A minibinder on the helical face of an archaeal DUF1699 protein

The binder covered a mostly helical surface of an archaeal DUF1699 family protein, where methionines and phenylalanines lay among serines and charged side chains. All structures and binding outcomes here were computed, and none was measured.

Target sequence: MKIRVVSSKDEIMLLSSDERIVHLAFRPSDKDIFSLIKTCPGIKAIHVPCSYEKTISRSIRMFLNMQNIALLEGDVWGHRKDINEYYEIKKSFIDRINELKNEGNNEKEIFKKMKKETRLSQDLINYIIDS

Starting binder, 63 residues: GLSIEEQAQLHVEGFANYLTAHLENPDSSDKSADEVFEEFEAEARKTGDKEAVKLFREKFESN

A model of the two together, with the target as the first chain:
């Protein structure tokens, strides 16, 4: 799974229309989020740092919910944008999450077990489980 | 007739369309999305069913 990392509002306009999951490494305005959705009409999730996620307005949250776009809080720990525009989640972690789901674990139990191997957020793990 | 829930959902959809038009218009004011919501709700309160508008507000507050 790959997450496109975006570090400024000016970068939004340069995104491929095919991006499905985007991380905003800056504090987005209402218009930034709208511009992102317009640029990437197939977007499924917007991933933001916890501090920035808390400032997203109720109206924008309602709008995202109506568009079936997930709003996920989390960090892209250890990501180096100068090396790779994407934060990559190893297939082995996706497979492990699905294995734990098939064993009957709930979302909180899966998060606890995955913390031993990865720094993925609860929101991002829940998104992977629901995919 | 529409139920109260169905009417509130129509208000939610109407707001989404109104917000889209605001954000797409380069000549629009710099109102925040929440300011646009308050304008839309005020208009909905003039003609809408009171319980439906109350439920619409509650859906907004839960976000």
């Amino acid at each position: 799974m790959k997450i496109r990392v975006v570090s400024s509002k000016d970068e939004i306009m340069l995104l491929s229309s095919d991006e499905r999951i985007v991380h905003l490494a800056f504090r987005p305005s209402d218009k930034d989020i709208f511009s992102l959705i317009k640029t990437c009409p197939g977007i499924k999730a917007i991933h933001v740092p916890c501090s920035y996620e808390k400032t997203i307005s109720r109206s924008i949250r309602m709008f995202l919910n109506m568009q079936n776009i997930a709003l996920l809080e989390g960090d892209v720990w250890g990501h180096r944008k100068d090396i790779n525009e994407y934060y990559e989640i190893k297939k082995s972690f996706i497979d492990r999450i699905n294995e734990l789901k098939n064993e009957g674990n709930n979302e909180k139990e899966i998060f606890k077990k995955m913390k031993k191997e990865t720094r993925l957020s609860q929101d991002l793990i829940n998104y992977i489980i629901d995919s | 007739g529409l139920s109260i829930e169905e009417q509130a959902q129509l208000h939610v959809e109407g707001f989404a369309n109104y917000l889209t038009a605001h954000l797409e218009n380069p000549d629009s004011s710099d109102k925040s999305a929440d300011e646009v919501f308050e304008e839309f709700e005020a208009e909905a309160r003039k003609t809408g069913d009171k319980e439906a508008v109350k439920l619409f507000r509650e859906k907004f507050e839960s976000n």

The binder's first helix lay across target Phe34, Met62, Phe63 and Met66. Its second helix hydrogen-bonded to target Asp30 and Ser59, and its C-terminal end rested against target Arg58, Arg61 and Met62. Each step made one mutation in the incumbent, the best binder so far.

The first step tried Phe15Tyr, and predicted binding dropped sharply. The phenylalanine, on the first helix, had sat against target Ser59 and Met62, whereas the tyrosine variant could not be placed reliably. The site may have had no room or partner for a hydroxyl.

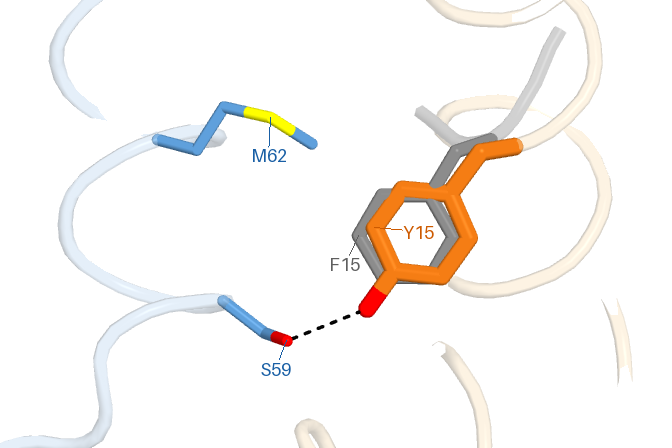
Phe15Tyr beside target Ser59 and Met62, with the old side chain gray, the new one orange and target residues blue. Each close-up shows one of several predicted models, with close polar atoms joined by dashes; a bond that most other predictions lack is treated as absent in the text.

Glu61Lys, on the third helix, was computed to be strongly negative for binding. The glutamate's backbone had hydrogen-bonded to target Arg58, which the lysine only grazed. Contacts elsewhere shifted, with gains at target Lys31 and losses at Met62 and Met66. Repulsion between lysine and arginine was a plausible cause.

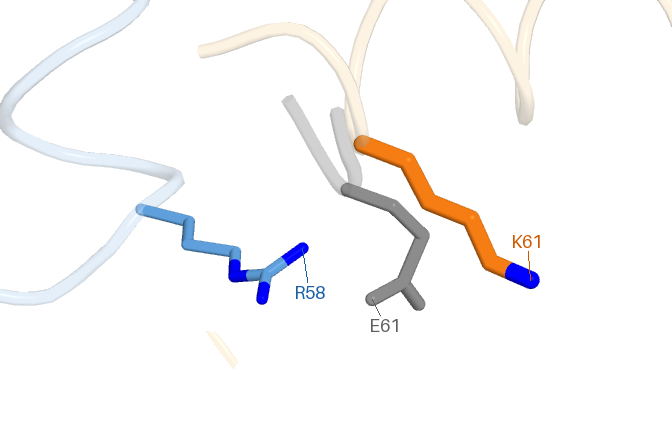
Glu61Lys beside target Arg58.

Introducing Asn63Gln was predicted to raise binding, and this variant became the incumbent. The terminal residue still lay against target Arg58, Arg61 and Met62, but now also hydrogen-bonded to the Met62 backbone. The extra methylene probably brought the amide within reach, outweighing the loss of binder Glu61's backbone bond to target Arg58.

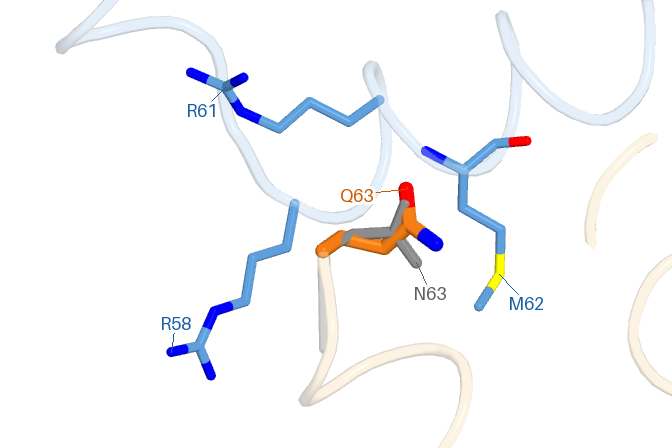
Asn63Gln with target Arg58, Arg61 and Met62.

The Gln9Asn variant was expected to bind about as strongly as the incumbent and, like every tie, was not kept. The glutamine had only brushed target Met66 from the first helix, so little was apparently lost when the shorter asparagine made no lasting contact.

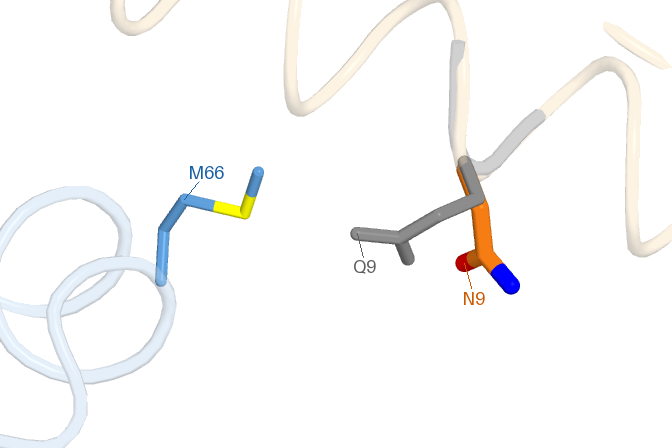
Gln9Asn near target Met66.

Prediction placed Phe37Met far below the incumbent. Both side chains merely skimmed target Ser59 from the second helix. Elsewhere, binder Leu23 gained contact with target Lys31, but binder Phe15 left target Met62, and binder Glu61 lost the salt bridge it made to target Arg58 in the incumbent. The ring may have braced the binder's own fold.

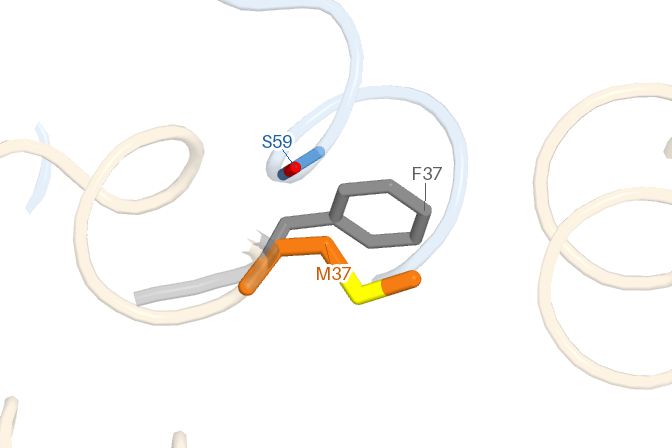
Phe37Met near target Ser59.

With Glu61Asp, modelled binding held steady. Aspartate preserved the salt bridge to target Arg58. Taken with the lysine result, this suggested that charge mattered more here than length.

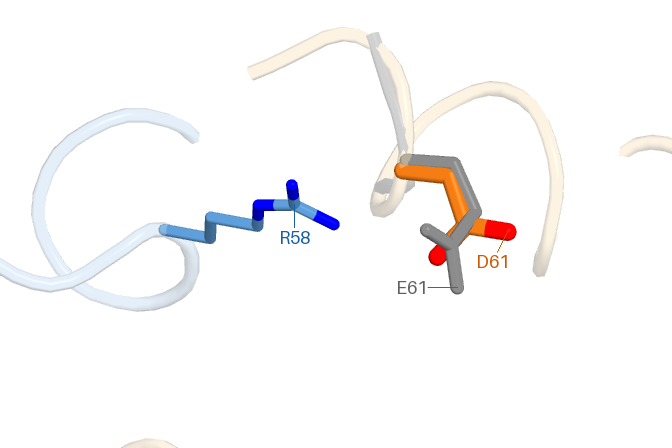
Glu61Asp beside target Arg58.

The computed effect of Glu13Arg was essentially flat. Either side chain leaned on target Met66 from the first helix, presumably through its aliphatic stretch, which would explain the indifference to charge reversal.

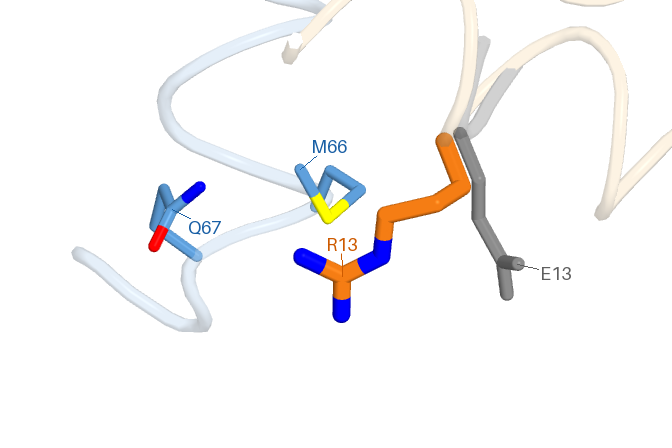
Glu13Arg with target Met66 and Gln67.

Introducing Gln63Trp was predicted to lower binding greatly. Tryptophan still touched target Met62 but gave up the hydrogen bond to its backbone and the contacts with Arg58 and Arg61. Binder Leu19 also left target Phe63, binder Phe60 left target Met62, and binder Glu61 lost its salt bridge. The indole seemed too bulky for a site that suited a slender amide.

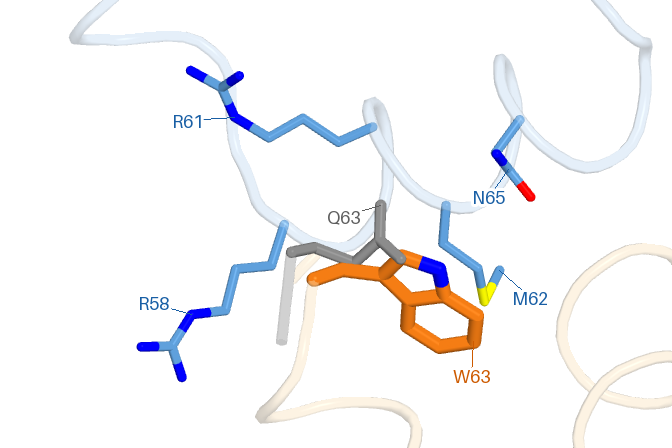
Gln63Trp with target Arg58, Arg61, Met62 and Asn65.

The Ser28Thr variant was expected to bind about as well as the incumbent. This loop serine had no persistent contact with the target, and threonine only grazed target Lys31, apparently too lightly to matter.

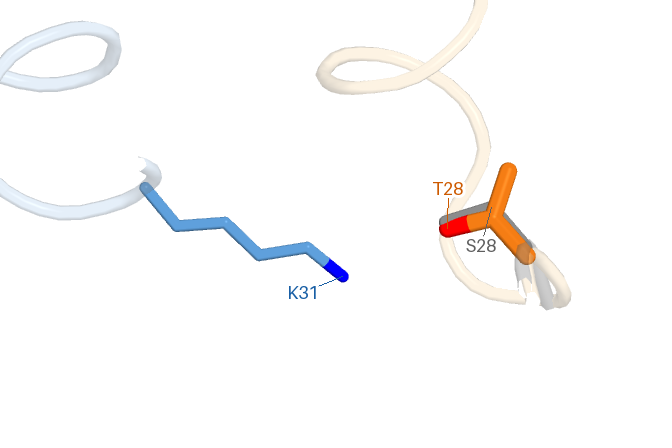
Ser28Thr near target Lys31.

Glu24Tyr ranked below the incumbent in predicted binding. Near the end of the first helix, the glutamate had rested on target Phe34 and formed a salt bridge with Lys38. Tyrosine touched both, but that packing seemed a poor exchange for the charge pair.

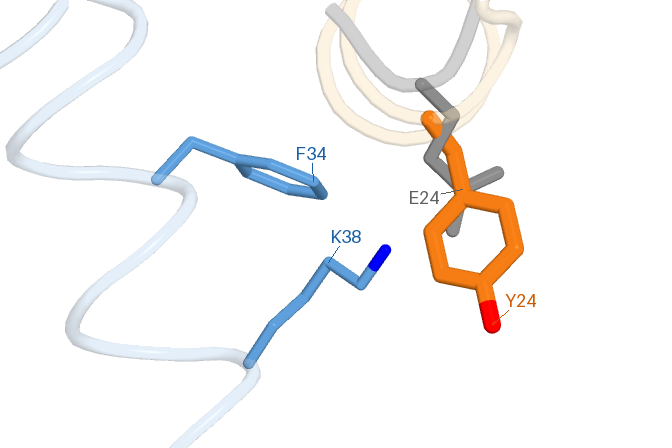
Glu24Tyr with target Phe34 and Lys38.

The next step tried Ala16Pro, and modelled binding fell steeply. Proline kept the alanine's contact with target Phe63 and added Met66, but binder Glu13 left that methionine and binder Gln63 lost its hydrogen bond. Lacking a backbone NH, proline probably distorted the middle of the first helix.

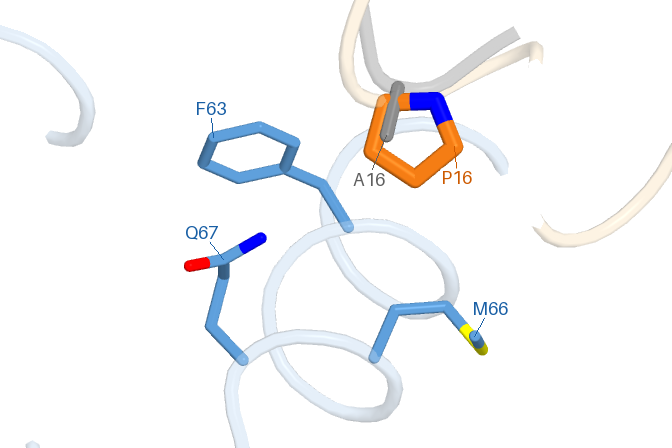
Ala16Pro with target Phe63, Met66 and Gln67.

Phe60His was computed to be positive for binding and joined Asn63Gln in the incumbent. On the third helix, histidine retained the phenylalanine's packing against target Arg58, Ser59 and Met62 and added a hydrogen bond to Ser59. Binder Leu23 gained contact with target Lys31, while binder Glu61 lost its salt bridge. A ring able to hydrogen-bond seemed the better match for this partly polar patch.

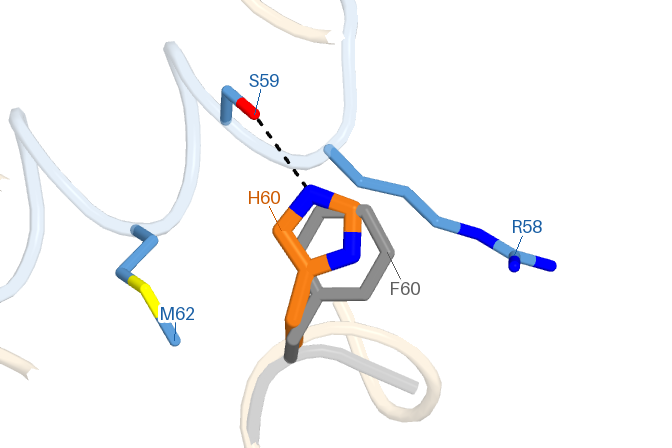
Phe60His with target Arg58, Ser59 and Met62.

Introducing Ser29Gly was predicted to leave binding about the same. The serine made no stable target contact and glycine scarcely reached target Lys31, again suggesting that this part of the loop contributed little.

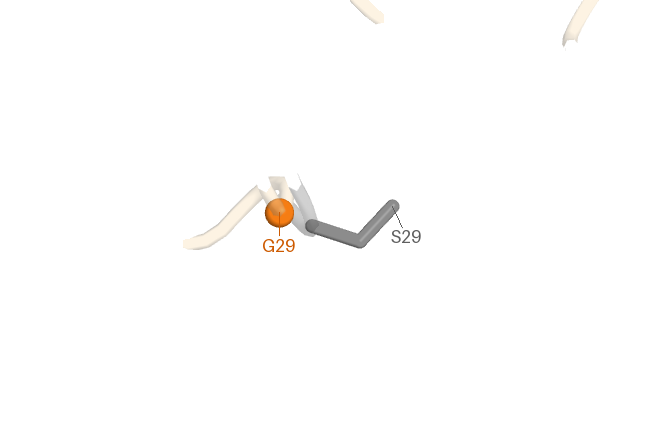
Ser29Gly, with no target residue close enough to be drawn.

The Glu13Asp variant was expected to bind about as strongly as the incumbent. The shorter side chain all but withdrew from target Met66, so the packing that glutamate and arginine had both supplied was probably worth little.

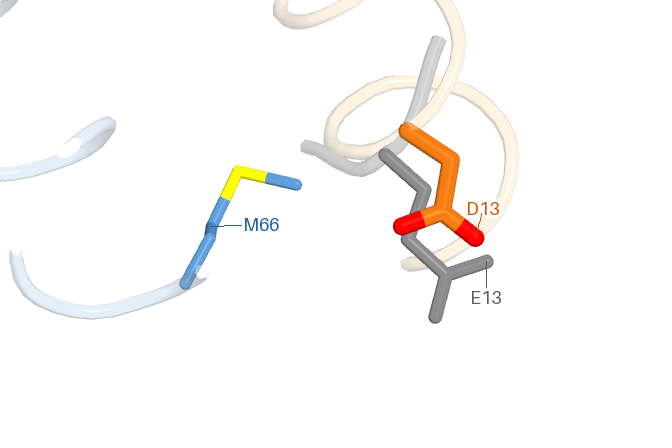
Glu13Asp near target Met66.

Prediction put Ala33Tyr far below the incumbent. At the start of the second helix, alanine had nestled against target Asp30 and Ile60, its backbone hydrogen-bonded to Asp30 and Ser59. Tyrosine added packing against target Lys31 and a bond to its backbone, but the bond to Asp30 disappeared and binder Leu23 lost its contact with that lysine. The large ring likely disturbed a close approach that alanine allowed.

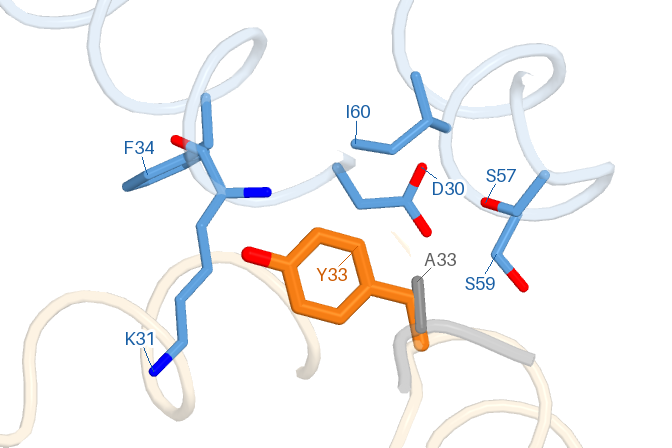
Ala33Tyr with target Asp30, Lys31, Phe34, Ser57, Ser59 and Ile60.

With Leu23Phe, modelled binding rose, and the mutation was carried forward. Leucine had covered target Lys31 and Phe34 from the first helix, and phenylalanine extended that coverage to Asp30. Binder Leu19 now met target Phe34, while binder Thr20 and Glu24 left it. The broader ring probably fitted better over the target's aromatic ring and lysine stem.

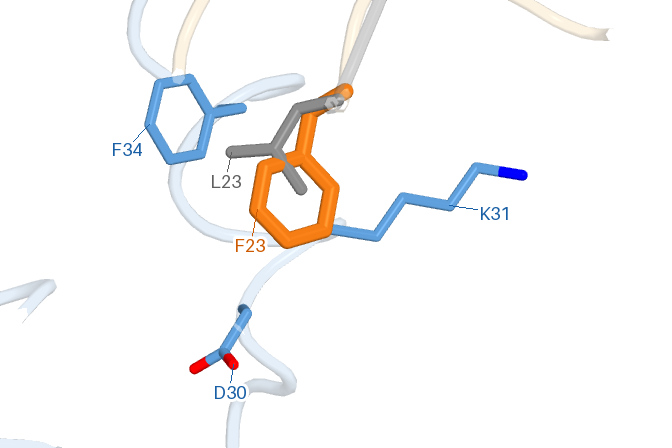
Leu23Phe with target Asp30, Lys31 and Phe34.

The computed effect of Ser32Tyr was strongly negative. This loop serine had only brushed target Asp30, and tyrosine found no steady partner. The binder shifted, separating its Ala16 from target Phe63, loosening its Ala33 from target Asp30 and breaking the hydrogen bond from its Gln63. The local contacts did not explain so large a change, though bulk just before the second helix may have altered its seating.

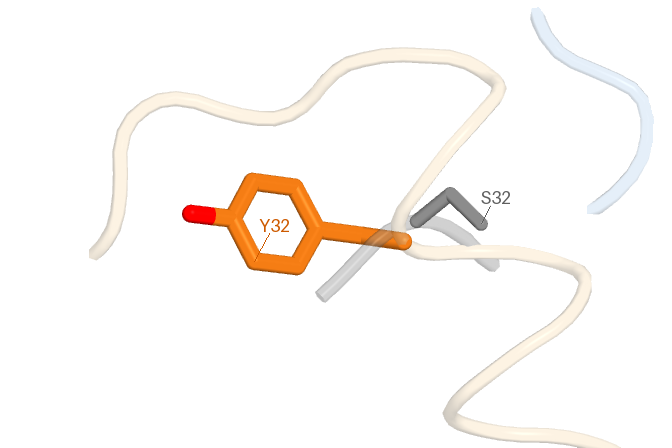
Ser32Tyr, with the old binder laid onto the new pose and no target residue close enough to be drawn.

The best design was Leu23Phe/Phe60His/Asn63Gln. It ranked far above the start in predicted binding, and its interface was modelled with confidence.

Final sequence: GLSIEEQAQLHVEGFANYLTAHFENPDSSDKSADEVFEEFEAEARKTGDKEAVKLFREKHESQ

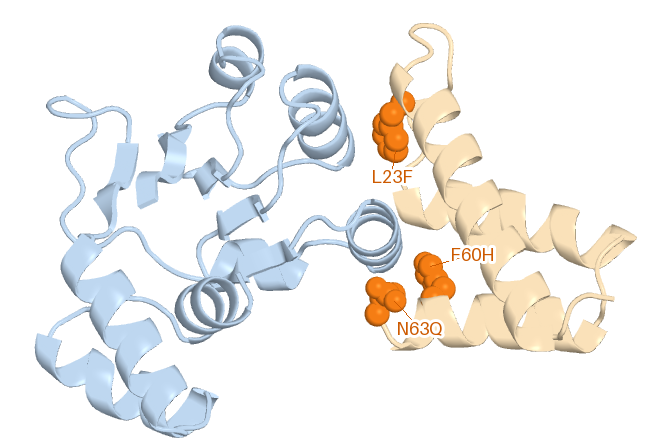
The whole final complex, with the target pale blue, the binder pale orange and the side chains that differ from the start as orange spheres.

Against this target, the predictions favored modest changes that kept a residue's packing and added to it. On the binder, that meant phenylalanine at 23 over target Asp30, Lys31 and Phe34, histidine at 60 to hydrogen-bond with target Ser59, and glutamine at 63 to reach the target Met62 backbone. Binder Val12, Phe15, Ala16 and Leu19 supplied the nonpolar face, while binder Ala33 and Asp34 hydrogen-bonded to target Ser59, although positions 12, 19 and 34 were never varied.

The predictions also favored keeping phenylalanine at binder positions 15 and 37, small residues at 32 and 33, and an acid of either length at 61. Positions 9, 13, 28 and 29 tolerated the mutations tried. The things to avoid were proline within the first helix, lysine facing target Arg58, tryptophan at the C-terminus, and tyrosine at binder positions 15, 24, 32 or 33.